Mutating a nanobody against a Piscirickettsia DUF2835 family protein

Target, a DUF2835 family protein from Piscirickettsia: MPTTRFYLNLSYEQVMRYYQGQAEIVYVQDIYGRRVQFPANLLRQLVNRQGVYGLFEIEYSVDGKCIAVKKITP

Starting nanobody, numbered sequentially along the chain: QVQLVESGGGLVQVGGSLRLSCVVSGSDFSSSEIGWYRQAPGKRREMVADIINEYVIVYAGSVKGRFTISRDNAKKTSYLQMNNVKPEDTGVYYCRLISRGEYWGQGTQVTVSS

The predicted pose of the binder on its target:
């Protein structure tokens, strides 16, 4: 399955605002400079008291749907 | 003092394109969050697109694949490119800046006609 990595730097407040503000799609630039998108509800799975910070890896199905996301532990 | 001025609104046919601009003065634009919202008559103001920071842009599902937000930090300007517009895109479009405070423009009217 194809994977890529990207950074996130969202505060807890930012995550809650976008979830409550009807955001559906998040766009980021991956570590190779390519545009990557994923459903905004994945931020809920990643958020903690400080927000969503760090390097993350996303895995796509063969049809391009996001199937997993995880933080890459420093 | 922070000011936001939207422009580029007007009449556009269904399926057409329109580009909105928001010029910002009186702030540190390059470090600020900038976004676009819209409000149709009798409805709540809703988020359309938001450049949260240098890594993250968000879009509403209703504009997915049709609208693109961008910014030019040298010109202190955000753009909203509206493609393949639909009647439900009609409304007043506002830009929003978040820096040390929250600031709104006065809005620009977009009317989609068939």
């Amino acid at each position: 399955m194809p994977t890529t990595r990207f950074y996130l730097n969202l505060s807890y407040e930012q995550v809650m605002r976008y979830y409550q503000g009807q955001a559906e799609i998040v766009y980021v630039q991956d570590i190779y400079g390519r545009r990557v998108q994923f459903p905004a509800n994945l931020l809920r799975q990643l958020v903690n008291r400080q927000g969503v910070y760090g390097l993350f890896e996303i895995e796509y199905s063969v049809d391009g749907k996001c199937i997993a996301v995880k933080k890459i532990t420093p | 003092q922070v000011q936001l001025v939207e422009s580029g609104g007007g009449l556009v046919q269904v399926g057409g394109s329109l580009r909105l601009s928001c010029v910002v003065s009186g702030s540190d634009f390059s470090s600020s969050e900038i976004g676009w919202y819209r409000q149709a008559p009798g409805k709540r103001r809703e988020m359309v697109a938001d450049i949260i920071n240098e890594y993250v842009i968000v879009y509403a599902g209703s504009v997915k694949g049709r609208f693109t937000i961008s910014r030019d930090n040298a010109k202190k300007t955000s753009y909203l490119q509206m493609n393949n517009v639909k009647p439900e895109d009609t409304g007043v479009y506002y830009c929003r800046l978040i820096s040390r405070g929250e600031y709104w423009g006065q809005g620009t009217q977009v009317t989609v006609s068939s």

All structures and binding effects described here are computed estimates, and confirming them would take experiments.

1. When Y55D+Y59F is applied, binding to the target is predicted to strengthen. Both positions are in the binder's CDR2. Y55 rests against target Y7 and N9, whereas the shorter D55 leaves them and only grazes target Y27, V28 and Q29. F59 does what the tyrosine did, hydrogen bonding backbone to backbone with target E24 and I25 and laying its ring against target Y27, so the hydroxyl seems dispensable. In CDR3, binder I98 also comes into contact with target R17. We cannot divide the credit between the mutations, and both go forward in the reference, the best design so far.

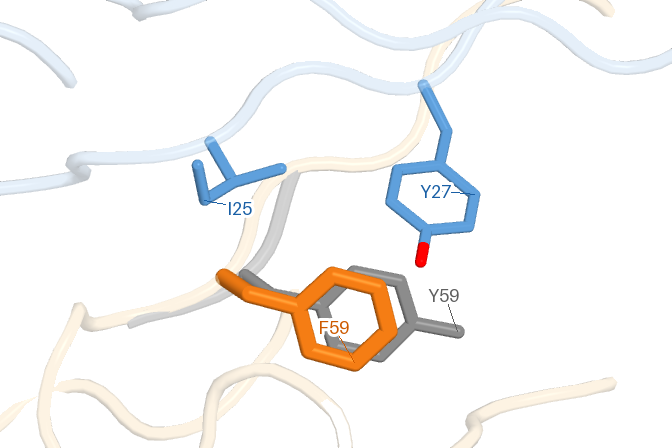
Y59F beside target I25 and Y27, with the old side chain in gray, the new one in orange and the target's residues in blue. Here and below, any dashes link polar atoms that lie close in one sampled model; the text goes by what most predictions agree on, which may be fewer bonds.

2. The next variant, F59Y+I98L, is expected to bind more weakly than the reference. Restoring the hydroxyl at binder position 59 changes neither the backbone pairing nor the contact with target Y27. The visible difference is in CDR3, where I98 leans on target R17 and L98 scarcely reaches it. Arginine has a nonpolar stem that a hydrophobic neighbor can cover, and losing that cover is a plausible cost, though the hydroxyl may contribute too. The reference stays.

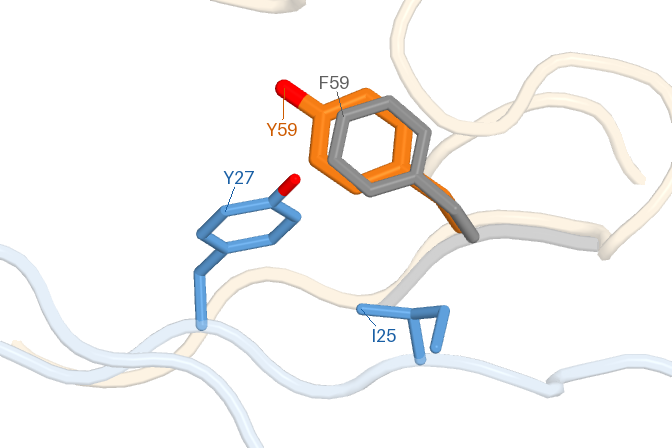
F59Y with target I25 and Y27.

3. With D50F+F59P, predicted binding stays about where it was. In the binder's CDR2, D50 touches and hydrogen bonds to target Y18; F50 gives up the bond but lies against both R17 and Y18 of the target. P59 still meets target Y27, but the backbone pairing with E24 and I25 goes, as suits a residue with no amide hydrogen. Elsewhere, binder E33 and I52 loosen their hold on target Y18, binder M47 shifts from target A23 to G21, binder I57 settles against target Y27, and binder G61 pairs with the backbone of target Q22. Gains and losses appear to cancel, and neither mutation is kept.

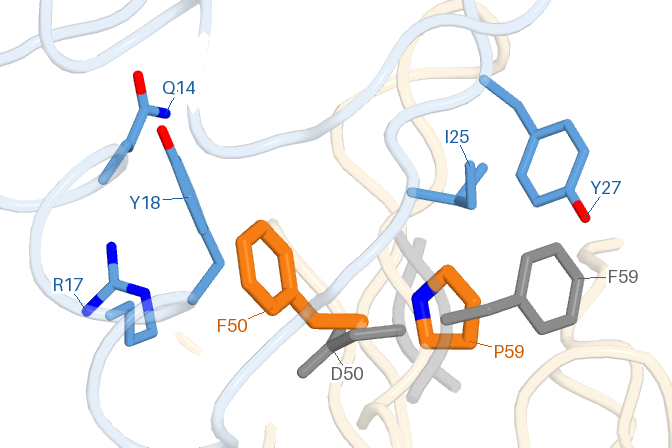
D50F+F59P with target Q14, R17, Y18, I25 and Y27.

4. The V56W+V58F variant is predicted to be a far weaker binder than the reference. These valines lie along the binder's CDR2 strand, V56 against target L10 and V58 among target Y18, A23 and V26. The variant cannot be placed on the target with confidence, so there are no new contacts to read. Crowding by one or both aromatic rings is a reasonable guess, but this pair cannot tell us which. The valines stay.

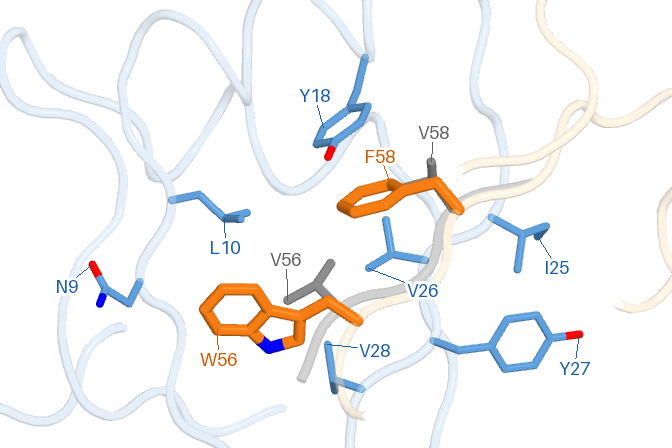
V56W+V58F with target L10, Y18, V26, V28 and their neighbors.

5. E33N+F59R makes the nanobody bind much worse in the prediction. In the reference, E33 in the binder's CDR1 forms a salt bridge with target R17 and hydrogen bonds to target Q14 and Y18. Asparagine is shorter and has no charge to offer R17, while R59 puts a flexible cation where a ring lay against target Y27. No reliable binding geometry emerges. Either change could be responsible, and both are dropped.

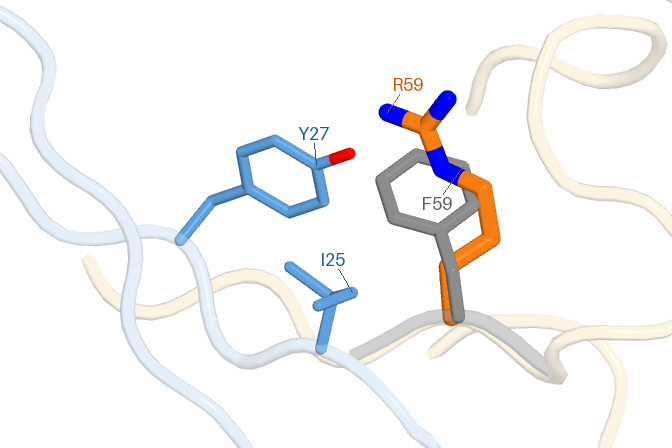
F59R with target I25 and Y27.

6. With E33T+V58P applied, binding is expected to be greatly reduced. Again the model finds no convincing complex. Threonine at binder position 33 lacks the reach and charge that glutamate brings to target R17. Proline replaces the valine nestled among target Y18, A23 and V26, and could distort the strand just between binder I57 and F59, which both pair with the target's backbone. These explanations remain untested separately, and the reference is unchanged.

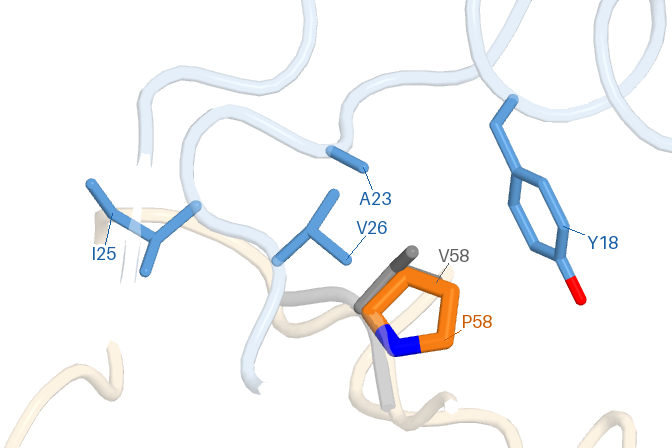
V58P with target Y18, A23, I25 and V26.

7. When I57L+I98F is applied, the modelled interaction grows stronger. L57 in the binder's CDR2 keeps the backbone pairing with target Y27, and F98 in CDR3 keeps the contact with target R17, while binder V58 slips away from target V26. The contacts alone therefore do not account for the gain. A phenyl ring offers arginine a broad face and possibly a cation–π interaction, which makes F98 an attractive explanation, but L57 may matter as well. Both enter the reference.

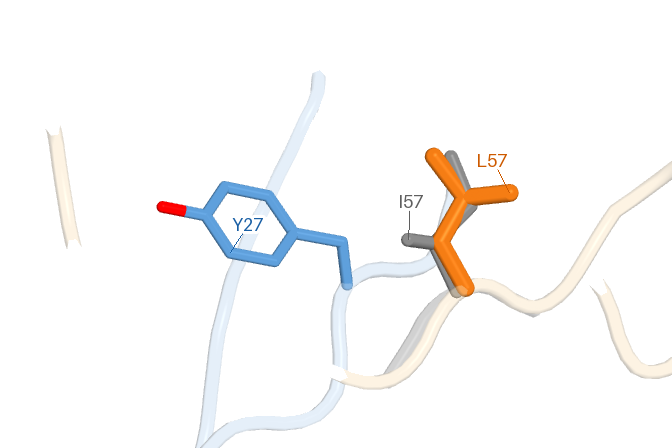
I57L with target Y27.

8. The variant F59Y+F98L is computed to bind more weakly than this reference. Binder Y59 reproduces the contacts of the phenylalanine, but L98 falls almost out of reach of target R17. Binder V58 regains target V26, and binder E33 no longer rests against target Y18. This repeats the pattern of variant 2 and suggests that leucine covers R17 poorly, although it again arrives together with Y59. Both phenylalanines are retained.

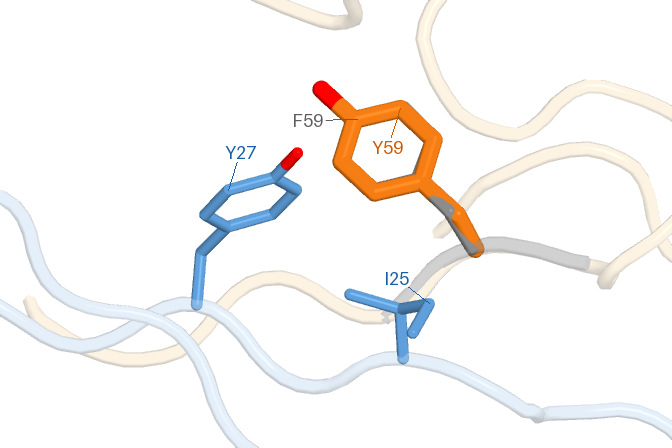
F59Y with target I25 and Y27.

9. As for V56W+R96Y, predicted binding is essentially unchanged. Binder V56 touches target L10 and V28; W56 reaches into a much wider hydrophobic patch that also includes target L8, Y18, V26, F38 and L43, and hydrogen bonds to Y18. In CDR3, R96 sits unfavorably near the like charge of target R17 but hydrogen bonds to target Y18, whereas Y96 makes no lasting contact. Binder E54 and D55 pick up bonds to target R35 and Q29, respectively, while binder E33 and I52 lose contact with target Y18. The extra burial may be offset by those losses. Since tryptophan can fit here, V58F becomes the likelier culprit in variant 4, though the backgrounds differ. The reference stands.

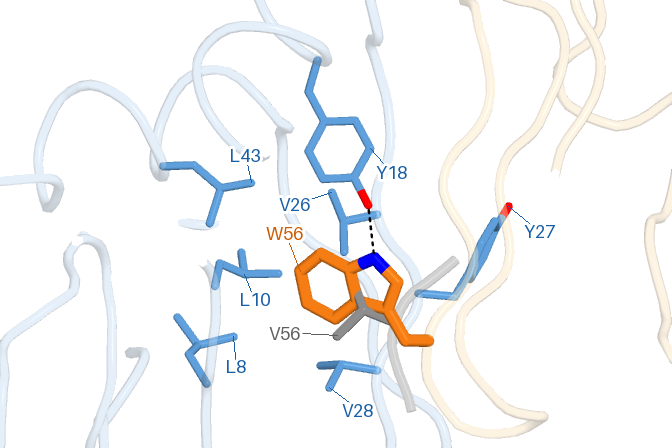
V56W with target L8, L10, Y18, V26, Y27, V28 and L43.

10. D50K on its own yields a much weaker predicted binder than the reference. Binder D50 lies against target Y18 and hydrogen bonds to it; with lysine there, no trustworthy complex is modelled. Phenylalanine lost that bond in variant 3 without an overall penalty, albeit with a second mutation, so the missing bond is probably not the whole story. More likely, a positive charge is unwelcome so near target R17, with binder R96 already close to that arginine. D50 stays.

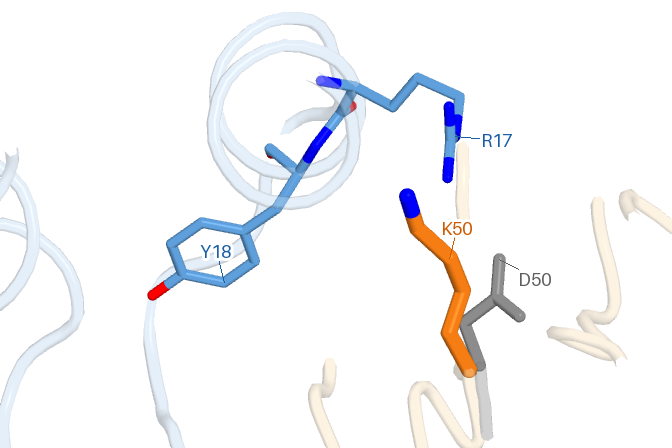
D50K with target R17 and Y18.

11. E33N alone makes the nanobody bind worse, according to the model. The glutamate's salt bridge with target R17 and its hydrogen bonds to target Q14 and Y18 all disappear, and N33 merely brushes Q14 and R17. Here the loss belongs to a single mutation, and it suggests that a polar group needs glutamate's length, charge or both to work at this site. The drop is milder than in variant 5, hinting that F59R did additional harm there. E33 is kept.

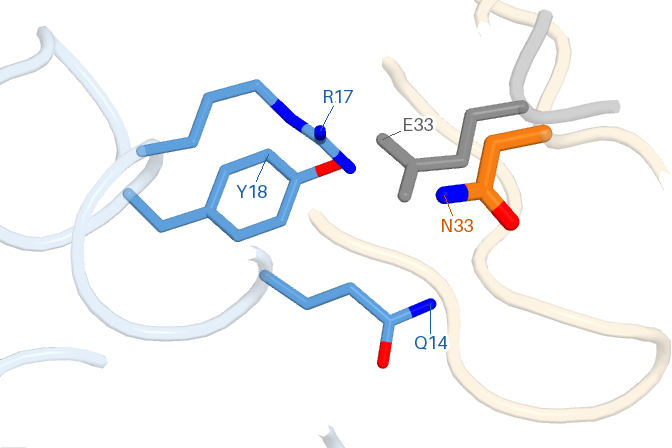
E33N with target Q14, R17 and Y18.

12. With E102S applied, predicted binding is greatly enhanced. Neither glutamate nor serine at this CDR3 position holds a steady contact with the target, so direct contacts do not explain the result. The changes appear elsewhere: the backbone of binder E54 hydrogen bonds to target R35, binder D55 pairs backbone to backbone with target Q29, and binder V58 returns to target V26, while binder E33 stops leaning on the ring of target Y18. Removing the charge may alter how CDR3 sits and let CDR2 pair further along the target's strand, but that is conjecture. This variant becomes the reference.

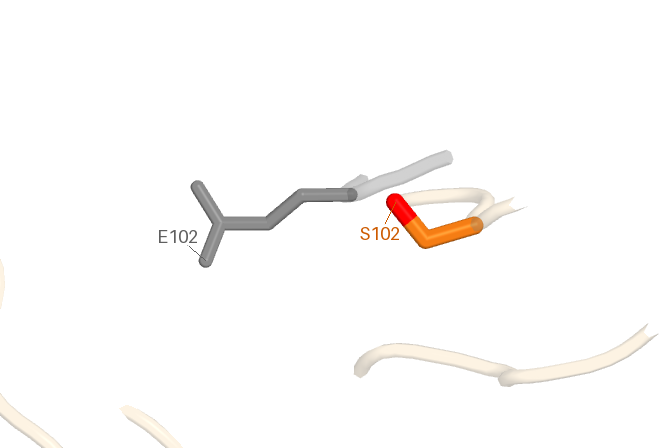
E102S, with no target residue close enough to be drawn.

13. When I52L+F98L is applied, binding is expected to weaken sharply. In the binder's CDR2, I52 touches target Y18; L52 keeps that contact, reaches target L10 and makes a backbone hydrogen bond to target Q14. Binder N53, V56 and V58 also gain contacts, with target N9, L10 and A23, respectively. Against this, L98 again hardly meets target R17, binder E33 loses its bond to target Y18, binder E54 loses target R35, and binder F59 lifts off the side chain of target I25. The interface seems to shift toward less useful contacts. The drop exceeds that of variant 8, so I52L may share the blame, and neither mutation is kept.

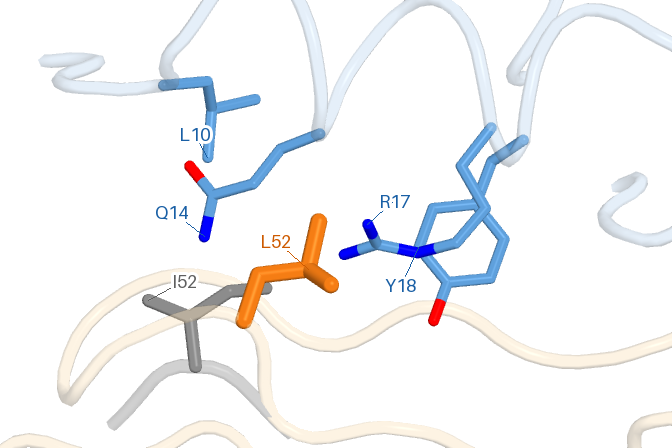
I52L with target L10, Q14, R17 and Y18.

14. The variant F59L+F98W binds more weakly than the reference in the calculation. Binder L59 preserves the backbone pairing with target E24 and I25 and still lies against I25 and Y27, and binder W98 still covers target R17. The only contact lost is the hydrogen bond from binder D50 to target Y18, which is a thin explanation. Leucine may match Y27 less well than a ring does, or the larger indole may nudge its surroundings. The phenylalanines remain.

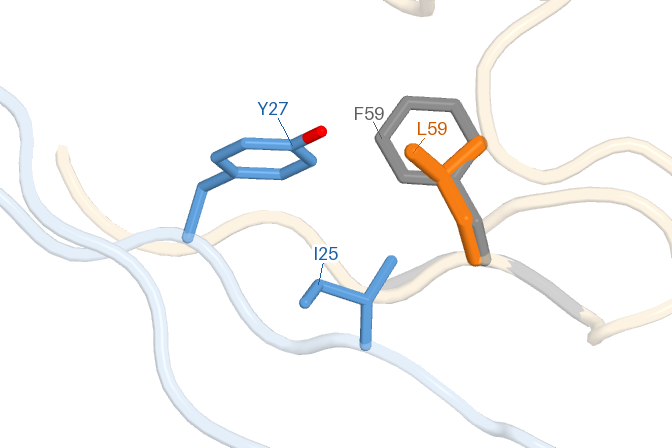
F59L with target I25 and Y27.

15. With E33T+D55M, predicted binding gets worse. Binder T33 is left grazing target Q14, without the glutamate's salt bridge to target R17 or its hydrogen bonds. M55 keeps both the backbone pairing and the close contact that D55 makes with target Q29, although neighboring binder V56 loses target V28. Given variant 11, position 33 is the more probable cause. A complex is still modelled with threonine here, which suggests that V58P deepened the loss in variant 6. The reference holds.

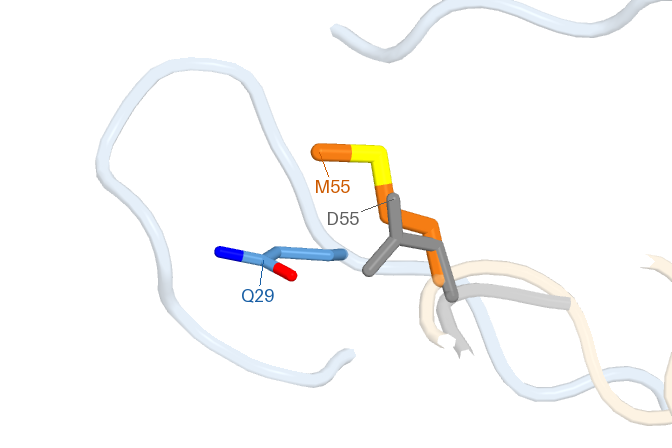
D55M with target Q29.

16. The V58I+F98Q variant is a weaker predicted binder than the reference. Binder I58 meets target Y18 and V26 just as valine does, so the extra carbon adds no new partner. Q98 makes only glancing contact with target R17, and binder R96 now presses against that arginine, bringing like charges together. Losing the ring at 98 is the more natural explanation, though a cost from V58I cannot be excluded. Both mutations are set aside.

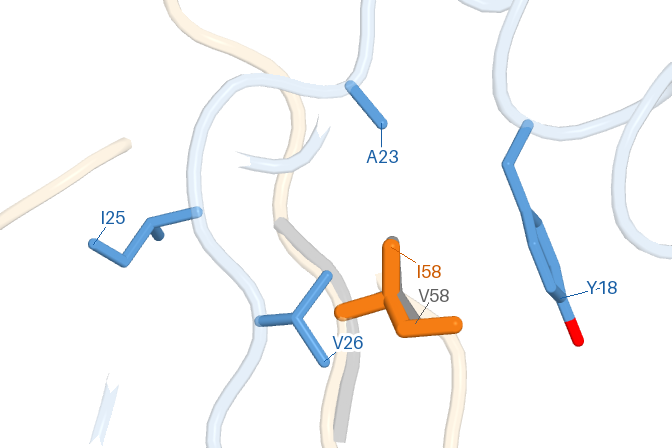
V58I with target Y18, A23, I25 and V26.

17. E33R makes the nanobody bind far worse in the model, which gives no dependable placement on the target. The mutation removes the salt bridge partner of target R17, along with the carboxylate that bonds to target Q14 and Y18, and substitutes a long cation. The loss is larger than with neutral asparagine, as one would expect if repulsion were added to lost attraction. E33 stays.

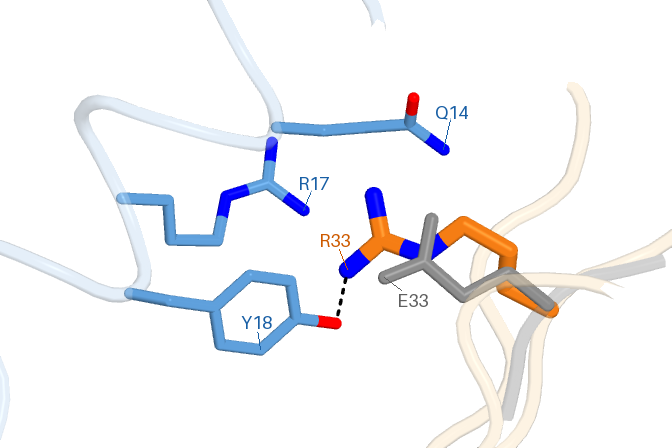
E33R with target Q14, R17 and Y18.

The best design overall is variant 12, which carries Y55D+I57L+Y59F+I98F+E102S relative to the start. It is predicted to bind far better than the starting nanobody, with a confidently modelled interface.

Final nanobody: QVQLVESGGGLVQVGGSLRLSCVVSGSDFSSSEIGWYRQAPGKRREMVADIINEDVLVFAGSVKGRFTISRDNAKKTSYLQMNNVKPEDTGVYYCRLFSRGSYWGQGTQVTVSS

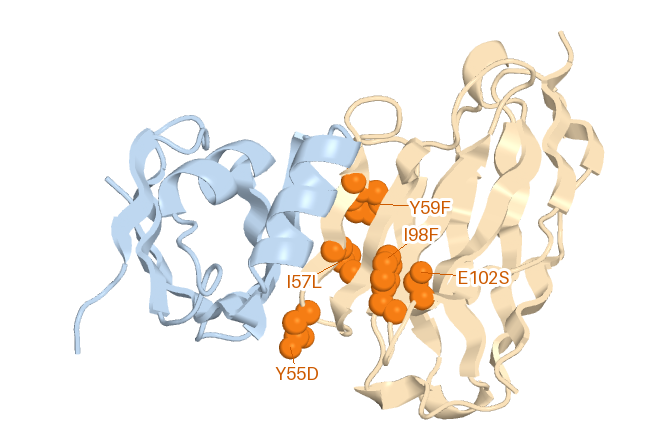
The whole final complex, with the target in pale blue, the binder in pale orange and the side chains that differ from the start as orange spheres.

The predictions favor a binder that engages two neighboring features of this target. One is the strand from target E24 to Q29, which pairs with the backbone of binder D55, L57 and F59. Phenylalanine is the preferred residue at 59, against target I25 and Y27, and a compact valine suits 58, between target Y18 and V26. Variants with phenylalanine or proline at 58, or arginine at 59, fare very poorly, though always alongside another mutation. Position 56 can accommodate tryptophan, without a demonstrated gain. The framework adds support, with binder M47 against target Y18, G21 and A23, and binder K64 in a salt bridge with target E24.

The other feature is the helix bearing target Q14, R17 and Y18. Here the predictions favor glutamate at binder position 33 for its charge and reach, aspartate at 50 and isoleucine at 52 against Y18, and phenylalanine at 98 over R17; variants with leucine, glutamine or tryptophan at 98 all do worse, each with a second mutation. The clearest thing to avoid is new positive charge at 33 or 50. Finally, the predictions strongly favor serine over glutamate at binder position 102, even though it makes no steady contact with the target.